Interviewer: What surface of the target does the binder cover?

Designer: The target is a RelE/ParE family toxin from a type II toxin-antitoxin system. The binder, a 94-residue helical miniprotein, lies across two of its helices and a neighbouring strand, on a hydrophobic patch bordered by positive charges. All the structures and outcomes here are computed predictions about that interface, not measurements.

Interviewer: The target sequence is: MTFALTISPAANNDLSDIYRYSAQQWGQRKARDYLDAIKDTFWRLVEQPHSGVLRPELLDSLLTDTRSLLVESHVIYYQIRANSVQIIRVLHARQDPGRHF

The starting binder is: MKLNYTAAELIQIAKEMAERYEENNDDDEVMINFAISFGWILWLADGDDAFDAFLELWDETEEAGESDSEIAKKFKKFFYEVLEELEEEEEEEQ

Computed backbone of the complex, before any changes:
Amino acid sequence: MTFALTISPAANNDLSDIYRYSAQQWGQRKARDYLDAIKDTFWRLVEQPHSGVLRPELLDSLLTDTRSLLVESHVIYYQIRANSVQIIRVLHARQDPGRHF
Amino acid sequence: MKLNYTAAELIQIAKEMAERYEENNDDDEVMINFAISFGWILWLADGDDAFDAFLELWDETEEAGESDSEIAKKFKKFFYEVLEELEEEEEEEQ
């Protein structure tokens, strides 16, 4: 079958922040739609784990083999481990990933 | 899209989280964080009704300005209600 998907505690907090901000700005329905776009992208990564861009510059944060993929205004940072796509962070595209890992 | 978690897997995860709740039963912040983490698992498990109910509860607690103790009780109740529903669904599948 496909890879499993896991979400780190930090990425859970990122998703929570995204929902709270989006719900405040656009209401729950549109915030849910935004979450659905992110979830669809997670499933695409499970089907094609190597489709994201390898980010070797993140070595200072001790996150070797980290890849990224843009979705809407956010960037998904993830790693591939055995049969698992592990979501590490979901940061706004304007955030510096080196300062948030 | 296929559900990434089976009902049996969700029940096992929820039971492990319930054990951690009991180990930290006097820490409202820990209980709230566990419930929110479980909400994200429901999101991944394609449990749209349960996830929508979680989001409605979360919005309610944010608007109400309730204490952490009150919020933790509401999330704990929600968590165990979902666990009970999952166990009922698993029994019906047998």
């Amino acid at each position: 079958m496909t890879f499993a998907l896991t979400i780190s505690p930090a990425a859970n907090n990122d998703l929570s922040d995204i929902y709270r901000y989006s719900a405040q700005q656009w209401g729950q329905r549109k915030a849910r739609d935004y979450l659905d776009a992110i979830k669809d992208t997670f499933w695409r990564l499970v089907e094609q784990p190597h489709s994201g861009v390898l980010r070797p510059e993140l070595l200072d944060s001790l996150l070797t083999d980290t890849r990224s993929l843009l979705v809407e205004s956010h960037v998904i940072y993830y790693q591939i481990r055995a049969n698992s796509v592990q979501i590490i962070r979901v940061l706004h595209a304007r955030q510096d990933p080196g300062r948030h890992f | 899209m296929k559900l990434n978690y089976t009902a049996a897997e969700l029940i096992q995860i929820a039971k492990e989280m319930a054990e951690r709740y009991e180990e930290n039963n006097d820490d409202d912040e820990v209980m709230i964080n566990f419930a929110i983490s479980f909400g994200w698992i429901l999101w991944l498990a394609d449990g749209d009704d349960a996830f929508d109910a979680f989001l409605e509860l979360w919005d309610e607690t944010e608007e109400a300005g309730e204490s952490d103790s009150e919020i933790a009780k509401k999330f704990k109740k929600f968590f165990y209600e979902v666990l009970e529903e999952l166990e009922e669904e698993e029994e019906e599948e047998q």

That is our reference until a design outscores it, and substitutions always go into the current reference. What does L55H do?

Designer: L55, on the binder's third helix, rests against target Y19. The design scores far below the reference, and no reliable bound arrangement emerges. Histidine is probably too polar to replace leucine against that ring.

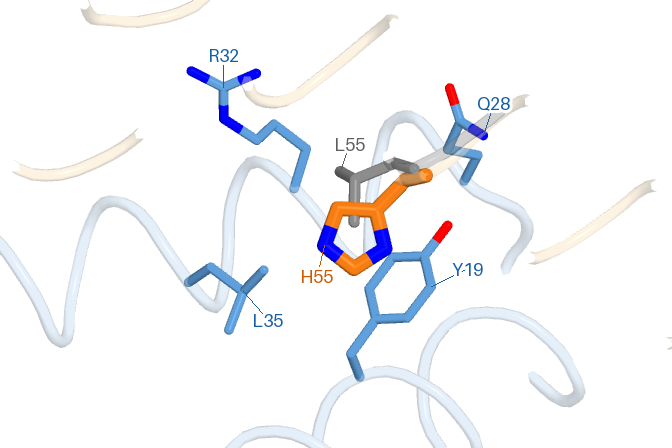
L55H laid onto the earlier pose, with the old side chain gray, the new one orange, and target Y19, Q28, R32 and L35 blue. In every panel, a dashed line is a polar contact in that particular model; the text follows the consensus of the predictions, so the two can differ.

Interviewer: What about W58M, D59N and K73E?

Designer: W58 lies against target S16, Y19 and R20, D59 hydrogen-bonds to Y19 and Q28, and K73 has no lasting contact. This design comes out ahead in the prediction and becomes the reference. M58 keeps the same partners, and N59 bonds only to Y19. Binder S37 and T61 gain hydrogen bonds to target N12 and R20, while binder D48 loses its salt bridge to R32. Flexible methionine may help the helix settle, but no substitution is isolated.

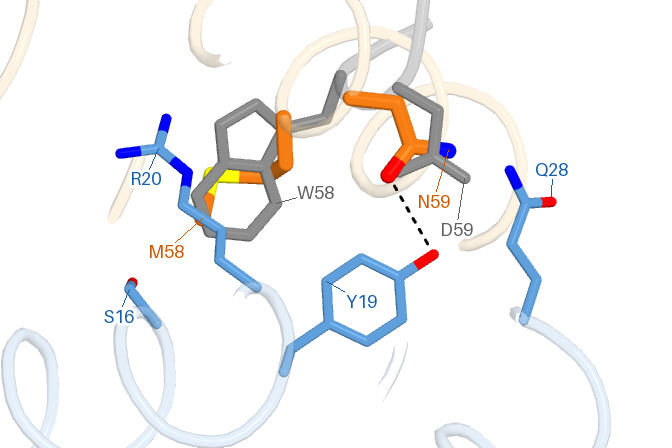
W58M and D59N beside target S16, Y19, R20 and Q28.

Interviewer: And I11L, L44V and N59D?

Designer: I11 is off the interface, L44 on the second helix touches target L5, I7 and W43, and N59 bonds to Y19. The design is predicted to bind worse. D59 regains Q28, but V44 loses I7, and binder T61 loses R20. Valine may be too short to reach across the strand.

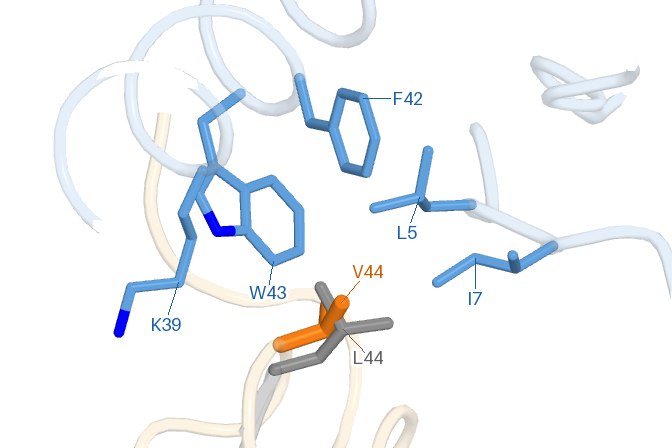
L44V among target L5, I7, K39, F42 and W43.

Interviewer: How do N4H, S37A and E62D fare?

Designer: N4, in the opening loop, has no stable partner, S37 bonds to target N12, and E62 forms a salt bridge with R20. The design scores above the reference and replaces it. H4 now meets target W43 as binder L3 leaves it, A37 only grazes N12, and D62 touches R20 without the bridge. Those two polar links seem dispensable here, though the credit cannot be divided.

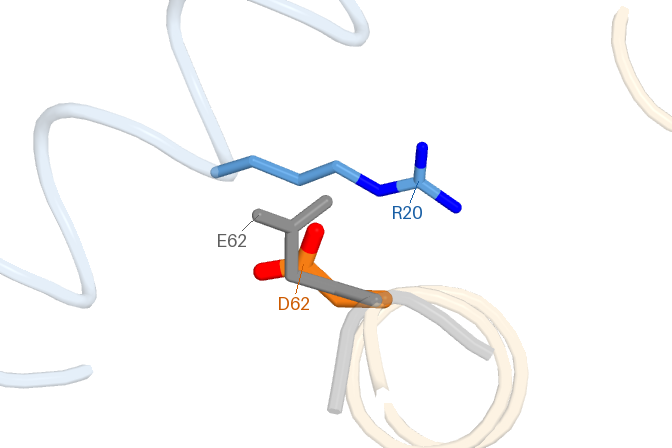
E62D beside target R20.

Interviewer: What happens with L55Y?

Designer: L55 now sits against target Y19 and R32. The design falls far behind in the prediction. Tyrosine keeps both partners, and contacts even appear elsewhere, so they don't explain the drop. Perhaps the site suits a compact aliphatic group better than a polar ring, as histidine also suggests.

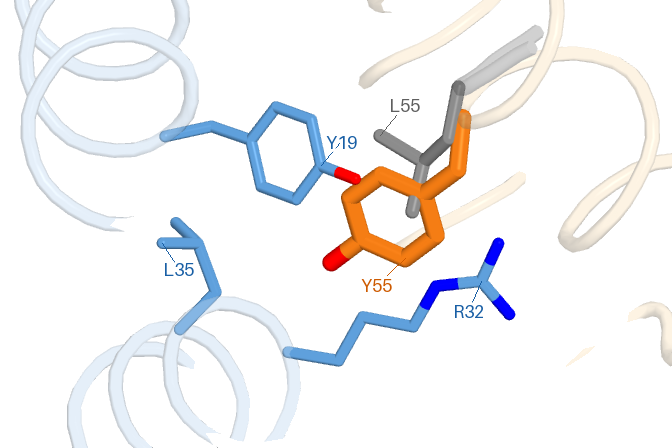
L55Y with target Y19, R32 and L35.

Interviewer: And K2Y, Y5F and N59V together?

Designer: K2 brushes target W43, Y5 brushes L5 and W43, and N59 bonds to Y19. The design scores about level, so the reference stays. Y2 settles against W43, F5 has no lasting contact, and V59 only skims Y19 and Q28. Either gains offset losses or the hydrogen bond matters little.

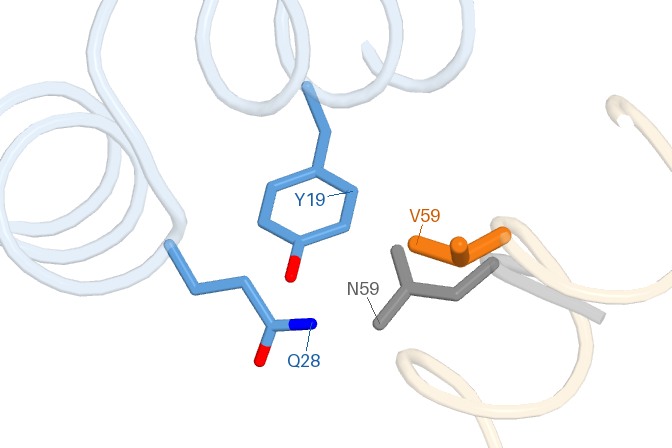
N59V near target Y19 and Q28.

Interviewer: What of H4R, M58F and N59D?

Designer: H4 touches target W43, M58 spans S16, Y19 and R20 with a backbone hydrogen bond to R20, and N59 bonds to Y19. Predicted binding is far worse. The new residues keep those neighbours, but the backbone bond disappears, as do bonds from binder T61 to R20 and binder W40 to N12. A rigid ring at 58 may disturb the fit, though the other substitutions could contribute.

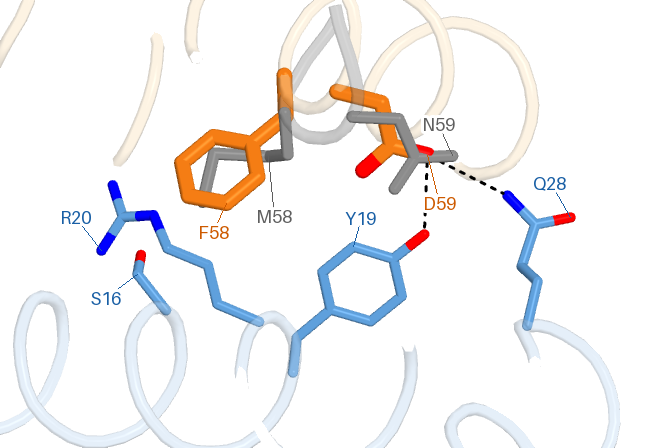
M58F and N59D beside target S16, Y19, R20 and Q28.

Interviewer: What does Q12E do?

Designer: Q12, on the binder's first helix, has no regular target partner. The prediction is essentially unchanged, and the substitution is not kept. Glutamate finds no partner either, so its charge is probably too distant to matter.

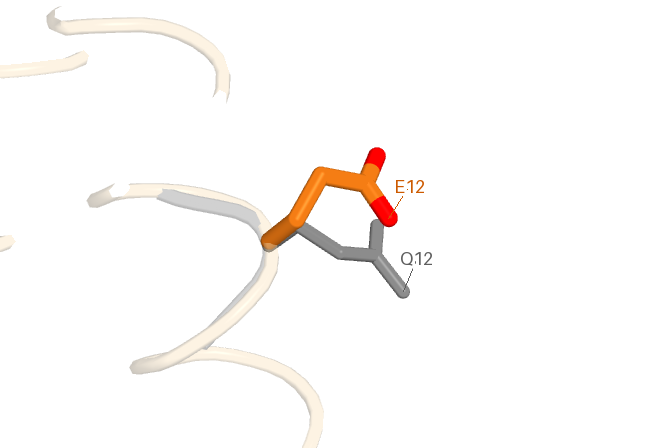
Q12E, with no target residue near enough to draw.

Interviewer: And Q12E combined with W40Q and L55I?

Designer: Q12 is away from the target, and L55 touches Y19 and R32. W40, on the second helix, nestles against target N12, L15, S16 and L35, hydrogen-bonding to S16 and the N12 backbone. The design scores far below the reference, with no dependable placement. Glutamine can hydrogen-bond but lacks tryptophan's broad hydrophobic face, a plausible cause, although isoleucine's different branching may also cost something.

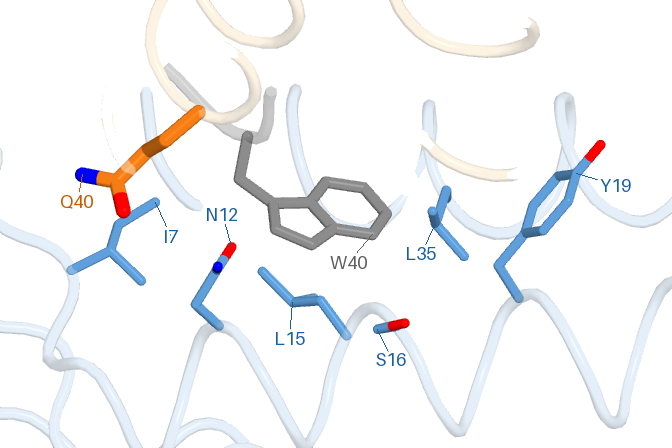
W40Q among target I7, N12, L15, S16, Y19 and L35.

Interviewer: How about K2M, D46L and T61I?

Designer: K2 grazes target W43, loop residue D46 forms a salt bridge with K39, and T61 bonds to R20. This comes out far behind in the prediction, and the binder's position becomes uncertain. Leucine and isoleucine cannot make those polar links, which may leave both target charges poorly satisfied.

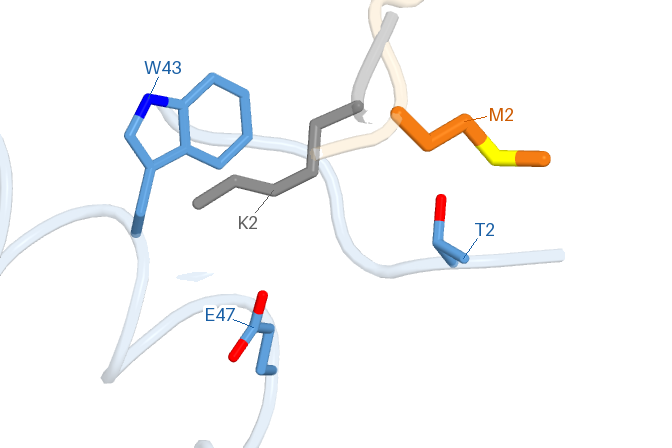
K2M near target T2, W43 and E47.

Interviewer: What comes of K2H, L44D and D62G?

Designer: K2 lightly touches target W43, L44 covers L5, I7 and W43, and D62 leans on R20. The design is predicted to bind far worse. The binder shifts, D44 pairs with K39 in place of binder D46, H2 skims L5, and G62 loses R20. Putting a charge on the hydrophobic patch is a likely cause, and glycine may also loosen the helix.

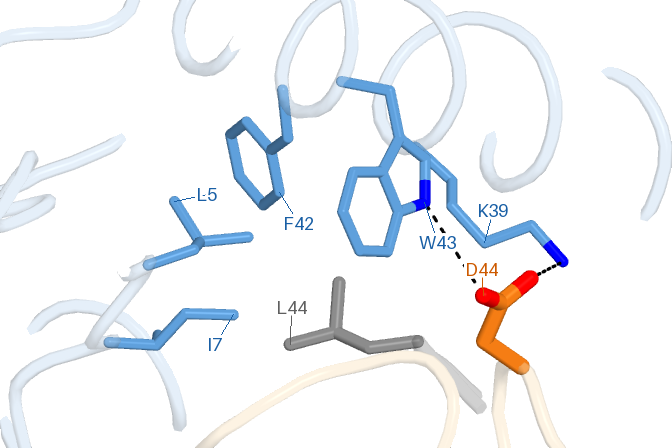
L44D among target L5, I7, K39, F42 and W43.

Interviewer: And H4F alone?

Designer: H4 rests on target W43. The design scores below the reference. Phenylalanine reaches L5, K39, F42, W43 and V46, while binder M58 loses Y19. Accommodating the ring may compromise the other end of the interface, so a wider reach need not help.

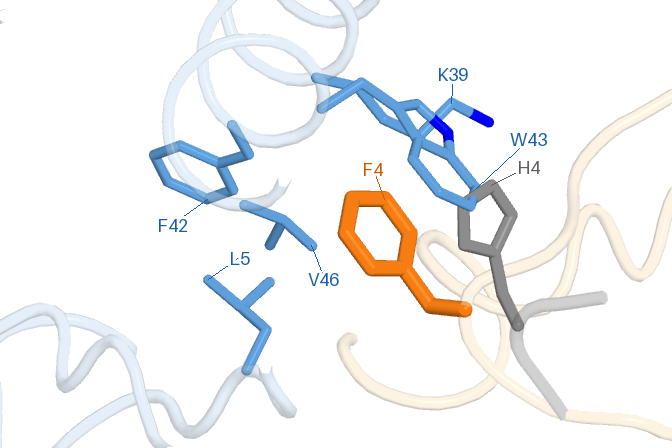
H4F with target L5, K39, F42, W43 and V46.

Interviewer: What about M58F by itself?

Designer: M58 lies along target S16, Y19 and R20. This design comes out behind in the prediction. F58 keeps those neighbours and binder D62 gains a salt bridge to R20, but that arginine loses the backbone bond with position 58 and its bond to binder T61. Methionine's flexibility probably suits this spot better than a stiff ring.

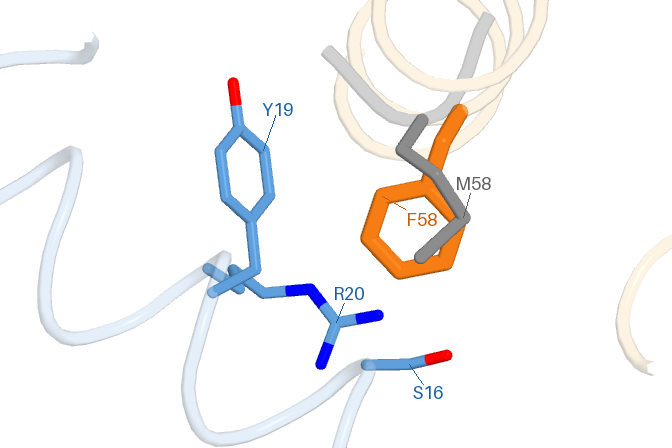
M58F beside target S16, Y19 and R20.

Interviewer: And L3E, L44V and M58F?

Designer: L3 has no persistent contact, L44 covers target L5, I7 and W43, and M58 spans S16, Y19 and R20. The design scores far below the reference. E3 finds no partner, and V44 loses I7 despite gaining a backbone bond to W43. The same hydrogen bonds to R20 vanish, along with binder W40's bond to N12. The drop exceeds that of M58F alone, suggesting an added cost from valine or glutamate.

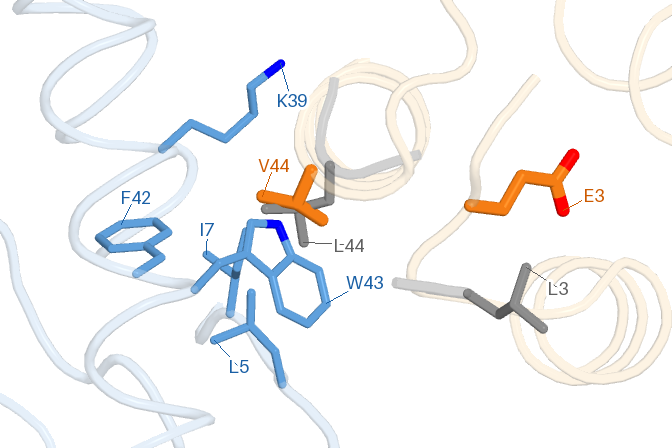
L44V and L3E with target L5, I7, K39, F42 and W43.

Interviewer: What does E63R do?

Designer: E63 is on the third helix but does not engage the target. Predicted binding is about the same, and the reference stands. Arginine makes no lasting contact either, so the position probably faces solvent.

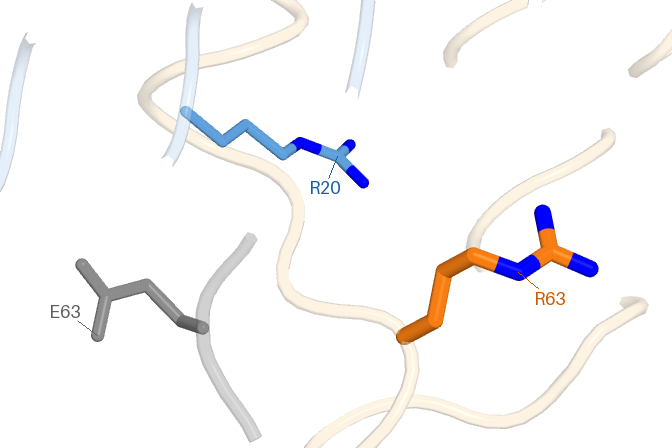
E63R near target R20, with the old binder laid onto the new pose.

Interviewer: And E9D?

Designer: E9, on the first helix, has no consistent target contact. The design comes out ahead in the prediction and becomes the reference. D9 touches target F3, and binder M1 settles onto F3, A4 and S84, while binder H4 leaves W43. The shorter side chain may let the two chains' N-terminal segments lie together.

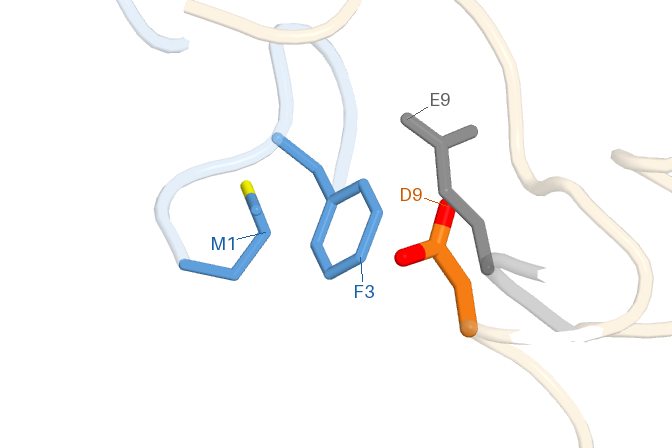
E9D beside target M1 and F3.

Interviewer: How do Y5F, L44A and L55F fare?

Designer: Y5 touches target F3 and bonds to the L5 backbone, L44 covers L5 and I7, and L55 meets Y19 and R32. The design is predicted to bind far worse. The binder shifts: F5 moves to W43, A44 leaves the strand, and binder M1 loses its new contacts, though F55 keeps its partners. Losing the tyrosine hydroxyl, shrinking 44 and enlarging 55 could each contribute.

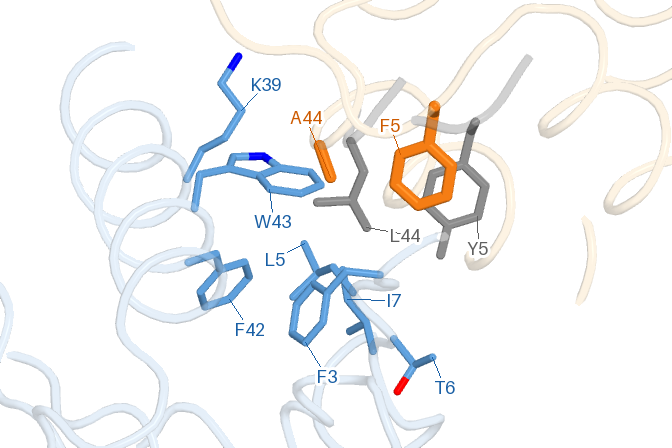
L44A and Y5F with target F3, L5, I7 and W43 among the surrounding residues.

Interviewer: Which design is best overall?

Designer: The one carrying N4H, E9D, S37A, W58M, D59N, E62D and K73E. It is predicted to bind far better than the start, with a confidently modelled interface.

Its sequence is: MKLHYTAADLIQIAKEMAERYEENNDDDEVMINFAIAFGWILWLADGDDAFDAFLELMNETDEAGESDSEIAEKFKKFFYEVLEELEEEEEEEQ

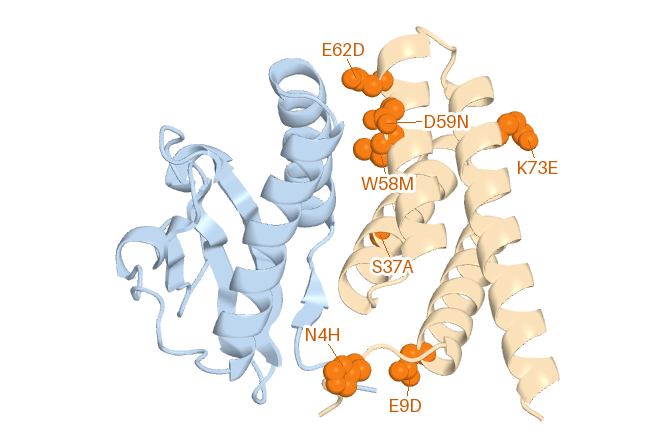
The final complex, with the target pale blue, the binder pale orange and side chains that differ from the start as orange spheres.

Interviewer: So what does this target want from a binder?

Designer: The predictions favor a hydrophobic centre: binder W40 against target L15 and L35 with hydrogen bonds to N12 and S16, binder W43 against I38, K39 and F42, and a leucine at 44 reaching L5 and I7. Binder W43 is never varied, and 40 and 44 change only in combinations. Beside target Y19, single substitutions support leucine at 55 and methionine at 58.

Around the edge, they favor polar partners for the target's charges: binder D46 for K39, D52 for R32 and T61 for R20. They also favor a short aspartate at 9, with binder M1 and Y5 gathered around target F3.

They disfavor rings at 55 and phenylalanine at 4 or 58. Designs that shorten or charge 44, replace W40, or make 46 and 61 hydrophobic also score lower, while changing the charge at 12 or 63 makes little predicted difference.